User: The target is the small subunit of exodeoxyribonuclease VII: MSVKNKQTIAEKTAKLDELVAWFDSGDFELEKALDKYTEAEKLAQEIEKDLLALKNNIEIVKAKFTESE

The starting antibody Fv, with each chain numbered sequentially: VH: QVQLVQSGAEVKKPGSSVKVSCKASGGDFDMYYYSWVRQAPGQGLEWMGGIIAILGRANYAQKFQGRVTITADESTSTAYMELSSLRSEDTAVYYCARRPIESILKAFLPPGNYGIWGQGTTVTVSS VL: QSALTQPASVSASPGQSITISCTGTSSDVRFGLFVSWYQQHPGKAPKLLIFDVSKRPSGVSHRFSGSKSGNTASLTISGLQAEDEADYYCSSRARGQEVVFGTGTKVTVL

Here is the predicted structure of the unmutated complex.
Amino acid sequence: MSVKNKQTIAEKTAKLDELVAWFDSGDFELEKALDKYTEAEKLAQEIEKDLLALKNNIEIVKAKFTESE
Amino acid sequence: QVQLVQSGAEVKKPGSSVKVSCKASGGDFDMYYYSWVRQAPGQGLEWMGGIIAILGRANYAQKFQGRVTITADESTSTAYMELSSLRSEDTAVYYCARRPIESILKAFLPPGNYGIWGQGTTVTVSS
Amino acid sequence: QSALTQPASVSASPGQSITISCTGTSSDVRFGLFVSWYQQHPGKAPKLLIFDVSKRPSGVSHRFSGSKSGNTASLTISGLQAEDEADYYCSSRARGQEVVFGTGTKVTVL
Repeated sequence: MSVKNKQTIAEKTAKLDELVAWFDSGDFELEKALDKYTEAEKLAQEIEKDLLALKNNIEIVKAKFTESE
Repeated sequence: QVQLVQSGAEVKKPGSSVKVSCKASGGDFDMYYYSWVRQAPGQGLEWMGGIIAILGRANYAQKFQGRVTITADESTSTAYMELSSLRSEDTAVYYCARRPIESILKAFLPPGNYGIWGQGTTVTVSS
Repeated sequence: QSALTQPASVSASPGQSITISCTGTSSDVRFGLFVSWYQQHPGKAPKLLIFDVSKRPSGVSHRFSGSKSGNTASLTISGLQAEDEADYYCSSRARGQEVVFGTGTKVTVL
């Protein structure tokens, strides 16, 4: 994966925050709400996938520290 | 087994800051949303803010924006709330509470299932 | 910051049923229409009774039930007992990720 093509977790969470804020905004339209929710759900699933990958890498590093002292 | 244990009572002068800790036991610390809720004497519950632990992302009630800082330290399984520029009306019991992050979307669209609460920390602000 | 409106107090005799209302504006509940209820005895931390309008956590008595109609959520306590004497708060999602609590209801068992 290249850095140029991947949003960071921080960038994705900022976008998710904007999508959620839209539901509270004056731009809210019931007809568009399903599309916005679907977009938010997809982005949240991407964040979950990235966090799982990060957590697995942390567990590997922690195991190596426990073995070495 | 699952507990939130808060730091002890504090007496503070106006204009100072207080930092309250909330140590979690049980469960994966990062898989929870931690909130801070206060209760002035004889008053109701007031939400101050919270943090999505795995993201380190805090959100604050508008009333407290600029005076409150909420942080989480996974290495010690401890959440913190710091309130600055204290006034006498900040005298209250401060609670931490947590709810599971069932999904990242739900962390941003929170259900209100705060099932585990700390014992409370009394903060008294007086000259 | 708006609060959810609850009656200040409700009282009834043991064995009776009571209902506590929790009313918000439609804009305050538009997005995450999930109401929770908490019981608080004097000097104690709140205890979760109901979440997601009507779901009961493990270990909470079936005497507690929740419902919602329009802009009003309700907590019903059936078979009222002395230990139910406490303060009760509803909560819901406000704007963004903010949480709002109701004004609180003191339940007195006569």

Where does it sit?

Expert: On a mostly helical surface. The heavy chain covers target residues including Leu16, Val20, Tyr37 and Leu51, while the light chain meets Phe23, Asp24 and Phe28. Every structure and effect here comes from computation, not measurement. Residues labelled neither heavy nor light are the target's, and each mutant is built on the reference, the best design so far.

User: Heavy Asp28, in CDR-H1, forms a salt bridge with Lys55. What is the predicted binding consequence of Asp28Leu?

Expert: None. Leucine makes no lasting contact, but heavy Asp30 takes over the bridge, probably compensating, and light Gln97 gains a hydrogen bond to Asp17. The reference stays.

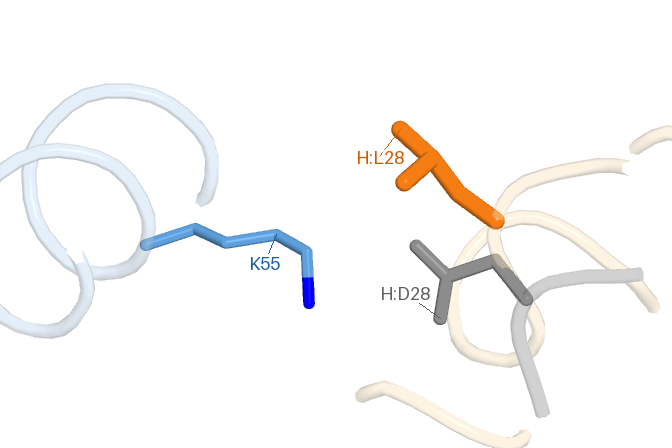
Heavy Asp28Leu near Lys55, with the old side chain gray, the new one orange and target residues blue. These views use one predicted model apiece and draw its polar contacts as dashes; a bond that most other predictions lack is treated as absent in the text.

User: Heavy Leu105 touches Tyr37, Ala40 and Glu41, heavy Phe108 touches Thr13, Leu16 and Asp17, and light Phe31 touches Phe23. How would you describe the impact of heavy Leu105Met/Phe108His with light Phe31Tyr?

Expert: Negative, most likely, so the reference stands. The mutant has no reliable predicted pose. Added polarity may suit these largely nonpolar contacts poorly, but no single swap can be blamed.

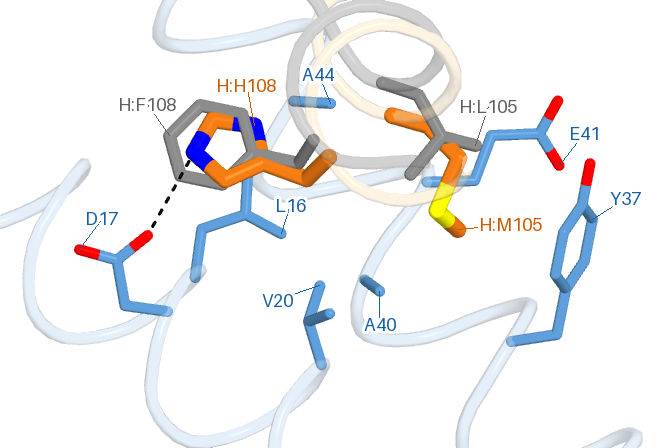
Heavy Leu105Met/Phe108His amid Leu16, Val20, Tyr37 and Ala40.

User: Heavy Arg57, in CDR-H2, pairs with Asp17. Does Arg57Asn compromise recognition?

Expert: No, predicted recognition is unaffected, and arginine stays. Asparagine rests against Thr13 instead, suggesting the salt bridge is replaceable.

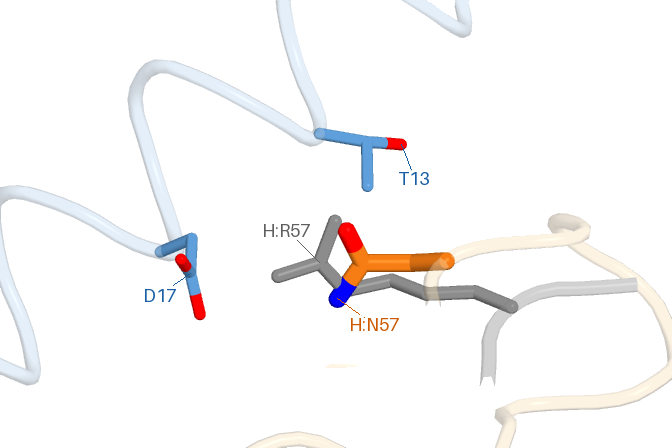
Heavy Arg57Asn beside Thr13 and Asp17.

User: Heavy Pro111, in CDR-H3, has no lasting target contact. Does Pro111Ile undermine what the reference does well?

Expert: No, it is predicted to build on it, and becomes the reference. Isoleucine makes no steady contact either, but heavy Phe108 and light Gln97 replace heavy Leu109 against Val20, and heavy Arg57 replaces heavy Leu55 against Thr13. Removing proline's backbone constraint may let the loop settle better.

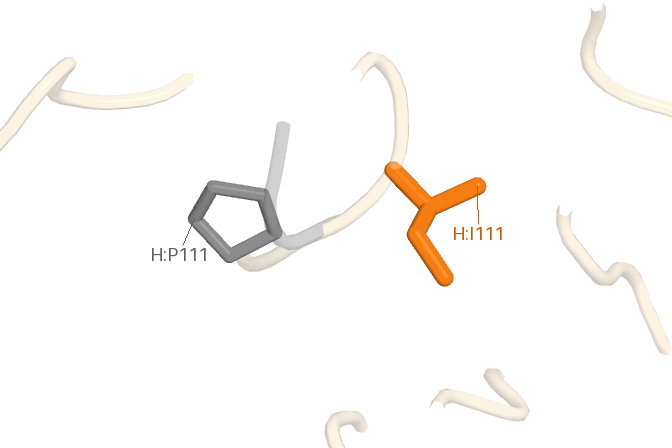
Heavy Pro111Ile, with no target residue close enough to draw.

User: Heavy Ile54 touches Leu51, while light Arg93 forms a salt bridge with Asp24 and light Gly96 hydrogen-bonds to it through the backbone. What would you expect from heavy Ile54Ala with light Arg93Tyr/Gly96Arg?

Expert: Expect much weaker binding, with no dependable pose, so none is kept. Shrinking a hydrophobic contact, removing a charge and crowding CDR-L3 could each contribute.

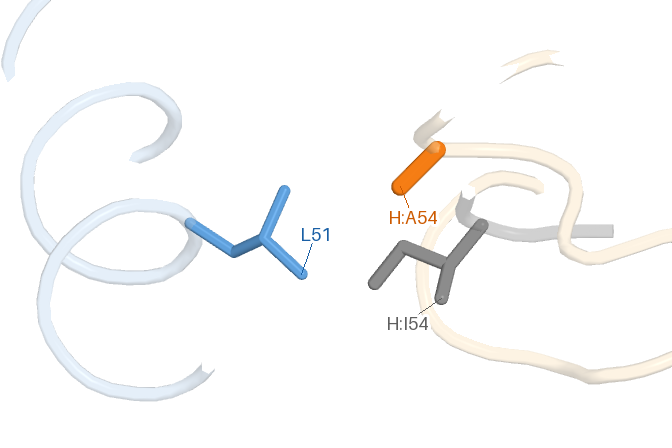
Heavy Ile54Ala beside Leu51.

User: Heavy Met31 and Arg99 lack steady contacts. Light Arg30 hydrogen-bonds to the backbone of Phe23 and Ser25 and touches Phe28. What is predicted for heavy Met31Phe/Arg99Asp with light Arg30Ser?

Expert: Improvement. It is large, and this becomes the reference. The pose shifts: heavy Phe31 lies against Glu48, Leu51 and Leu52, heavy Asp99 stays out of contact, and light Ser30 keeps only Phe28. Heavy Asp30 now pairs with Lys55 and heavy Leu109 meets Val20 and Phe23, while a few contacts lapse, including heavy Ile104 with Leu51. An aromatic ring covering two leucines plausibly helps, but the swaps share the credit.

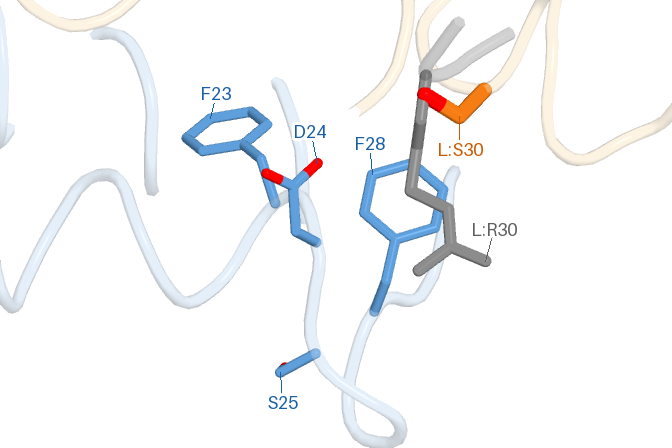
Light Arg30Ser near Phe23, Asp24, Ser25 and Phe28.

User: Heavy Phe108 now spans Thr13, Leu16, Asp17 and Val20. What impact would Phe108Leu have?

Expert: Negative, most likely, so phenylalanine stays. Leucine reaches only Leu16 and Val20, and heavy Leu55 loses Leu51. The smaller side chain apparently covers too little of the helix.

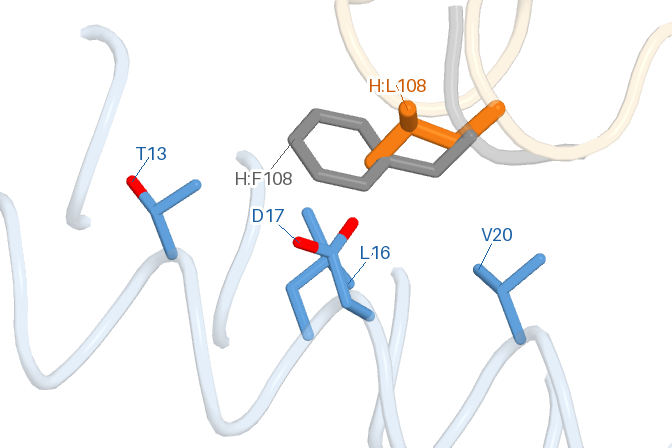
Heavy Phe108Leu facing Thr13, Leu16, Asp17 and Val20.

User: Against those same residues, does heavy Phe108Val compromise recognition?

Expert: Yes, predicted recognition is badly compromised, and the reference holds. Valine keeps the same partners as leucine, but being shorter probably fills the space even less. Hydrophobicity alone seems insufficient here.

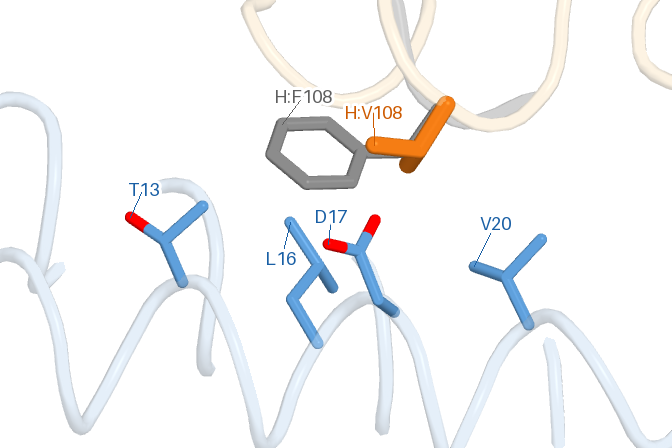
Heavy Phe108Val facing Thr13, Leu16, Asp17 and Val20.

User: Heavy Ser103 grazes Glu48, heavy Leu105 touches Tyr37, Ala40 and Glu41, and heavy Phe108 sits as before. Does Ser103Tyr/Leu105Asn/Phe108Tyr undermine the reference?

Expert: Yes, severely in the prediction, and it is dropped. No trustworthy pose emerges. Burying an amide and a hydroxyl could be costly, as could extra bulk at heavy 103, but these effects cannot be separated.

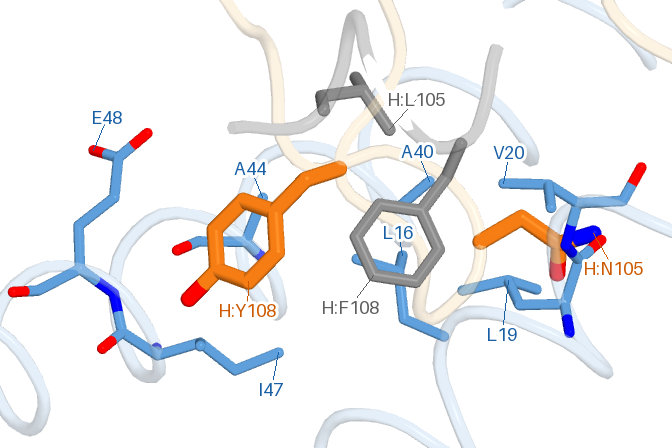
Heavy Leu105Asn/Phe108Tyr laid onto the reference pose, near Leu16, Val20, Ala40 and Ile47.

User: Light Phe31, in CDR-L1, now only brushes Leu30. What would you expect from Phe31Leu?

Expert: Expect roughly unchanged binding, so the reference stays. Leucine has no steady contact, and light Ser30 loses Phe28. This ring seems to contribute little in the current pose.

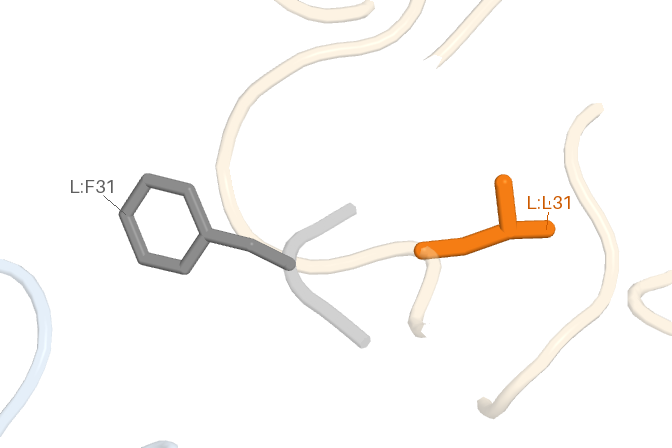
Light Phe31Leu, with the reference laid onto the new pose and no target residue close enough to draw.

User: Light Arg95 leans on Asp24 and hydrogen-bonds to its backbone. A verdict on the predicted consequence of Arg95Val?

Expert: None. Valine still touches Asp24 without the hydrogen bond, and light Leu33 picks up Leu30. That bond appears dispensable, though arginine is retained.

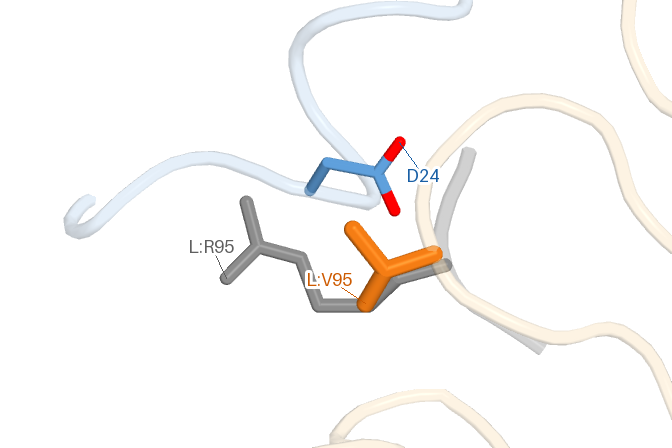
Light Arg95Val beside Asp24.

User: Light Gly32 has no steady target contact. How would you describe the impact of Gly32Ile?

Expert: Positive, most likely, making it the reference. Isoleucine just grazes Leu30, and light Leu33 settles against that residue. The Leu33 contact also appears in light Arg95Val without a gain, so it cannot explain everything. Replacing flexible glycine may also steady CDR-L1.

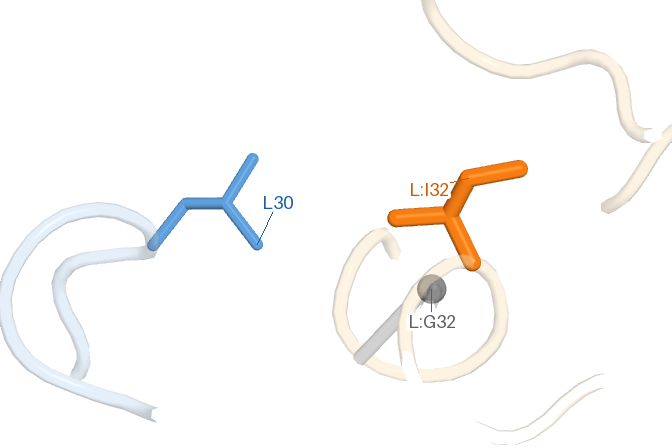
Light Gly32Ile near Leu30.

User: Heavy Phe31 covers Glu48, Leu51 and Leu52, heavy Leu109 covers Val20, Phe23 and Tyr37, and light Ser30 touches Phe28. Does heavy Phe31Leu/Leu109Ile with light Ser30Gln compromise recognition?

Expert: Yes, predicted recognition suffers greatly, and none is kept. Heavy Leu31 loses Leu51, and light Gln30 only skims Phe23, Asp24 and Phe28. Heavy Ile109 keeps its partners, and heavy Leu105 adds Ala44. Looser packing may be responsible, but no swap is isolated.

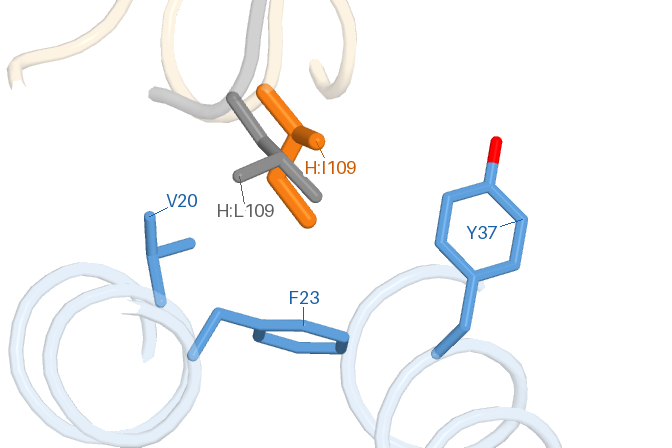
Heavy Leu109Ile against Val20, Phe23 and Tyr37.

User: Heavy Asp30 forms a salt bridge with Lys55. Does Asp30Leu undermine the reference?

Expert: No, it is predicted to keep pace, without replacing it. Leucine lies along Lys55, whose long hydrocarbon stem may offer packing that offsets the lost charge pair.

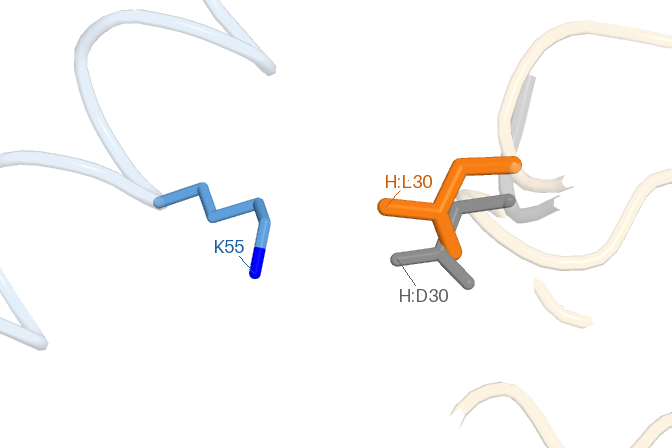
Heavy Asp30Leu beside Lys55.

User: Heavy Glu102, in CDR-H3, lightly contacts Glu48. What would you expect from Glu102Pro?

Expert: Expect about the same binding, so glutamate stays. Proline makes no lasting contact, and a glancing encounter between two acids probably offers little to lose.

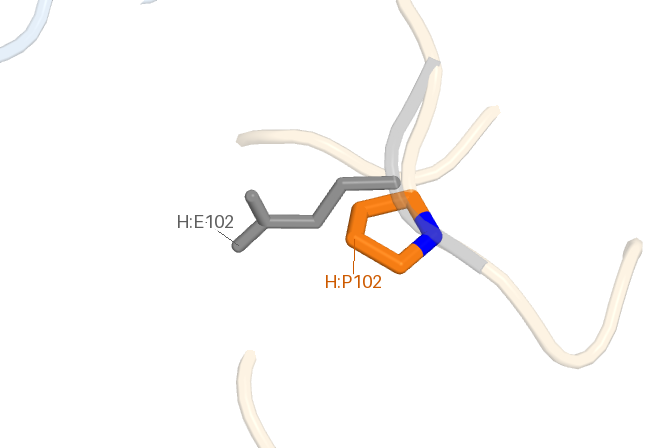
Heavy Glu102Pro, with no target residue close enough to draw.

User: Light Glu98, in CDR-L3, has no steady contact. What is predicted for the binding effect of Glu98Gln?

Expert: None. Glutamine also stays clear of the target, so this charge seems unimportant. Light Ile32 sits more firmly against Leu30, but the reference stands.

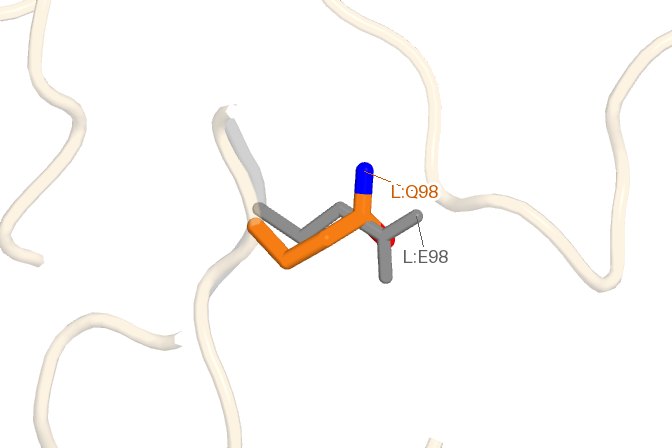
Light Glu98Gln, with no target residue close enough to draw.

User: Heavy Ile54 touches Leu51, heavy Phe108 spans Thr13, Leu16, Asp17 and Val20, and light Leu33 touches Leu30. What is the impact of heavy Ile54Met/Phe108Glu with light Leu33Tyr?

Expert: Strongly negative, most likely, and it is discarded. There is no credible pose to inspect. Glutamate would put a negative charge beside Asp17 and nonpolar residues, though the other swaps may also hurt.

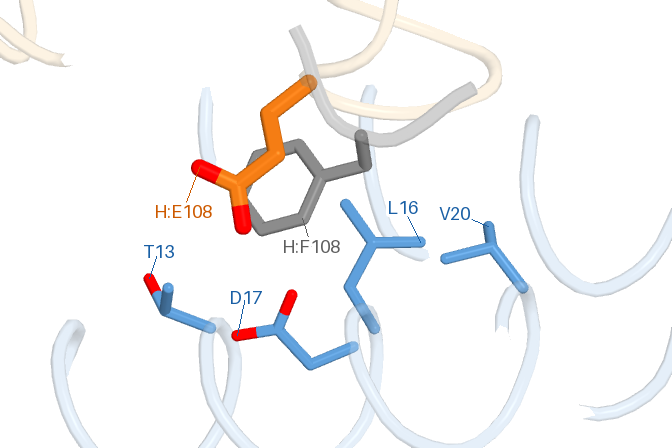
Heavy Phe108Glu laid onto the reference pose, facing Thr13, Leu16, Asp17 and Val20.

User: Light Val29 grazes Phe28 and Leu30. Does Val29Glu compromise recognition?

Expert: No, predicted recognition is unaffected, and valine stays. Glutamate grazes the same pair, while light Ile32 firms up against Leu30. The position is probably peripheral enough to tolerate a charge.

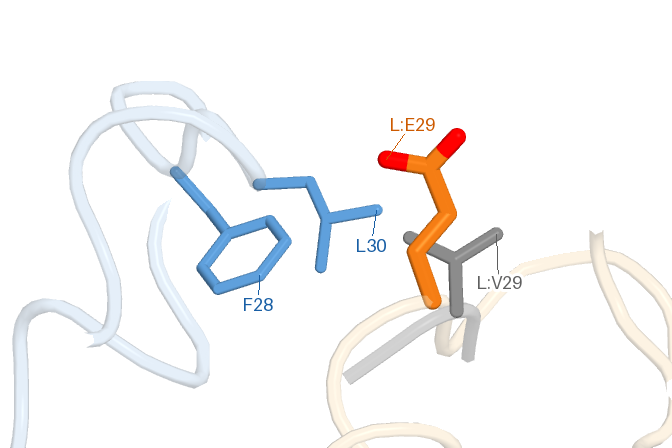
Light Val29Glu near Phe28 and Leu30.

User: Which design is best overall?

Expert: The one carrying heavy Met31Phe/Arg99Asp/Pro111Ile and light Arg30Ser/Gly32Ile. It has a confidently modelled interface and is predicted to bind far better than the start.

Its sequences are: VH: QVQLVQSGAEVKKPGSSVKVSCKASGGDFDFYYYSWVRQAPGQGLEWMGGIIAILGRANYAQKFQGRVTITADESTSTAYMELSSLRSEDTAVYYCARDPIESILKAFLPIGNYGIWGQGTTVTVSS VL: QSALTQPASVSASPGQSITISCTGTSSDVSFILFVSWYQQHPGKAPKLLIFDVSKRPSGVSHRFSGSKSGNTASLTISGLQAEDEADYYCSSRARGQEVVFGTGTKVTVL

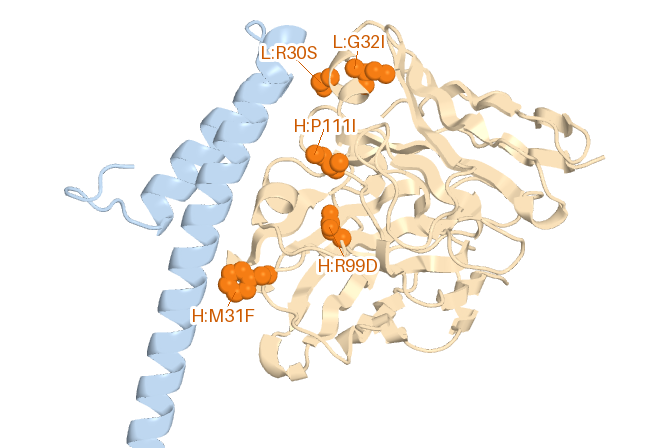
The final complex, with the target pale blue, the binder pale orange and changed side chains as orange spheres.

User: What does this target want from a binder?

Expert: The predictions favor broad hydrophobic coverage of its helices, led by CDR-H3. The clearest preference is phenylalanine at heavy 108, across Thr13, Leu16, Asp17 and Val20. Around it, heavy Ile104 meets Ala44, Ile47 and Glu48, heavy Leu105 meets Tyr37, Ala40 and Glu41, and heavy Leu109 meets Val20, Phe23 and Tyr37.

Isoleucine is favored over proline at heavy 111, where it ends up against Tyr37, and over glycine at light 32, near Leu30. The best design also covers Leu51 with heavy Phe31, Ile54 and Leu55, has a small serine at light 30 beside Phe28, and engages Asp24 through light Arg93 and the light Gly96 backbone, although none of these is varied alone.

The salt bridges to Lys55 and Asp17 look individually replaceable. Avoid smaller aliphatic residues at heavy 108, and be wary of polar swaps at heavy 105 and 108, which appear only in combinations predicted to weaken binding.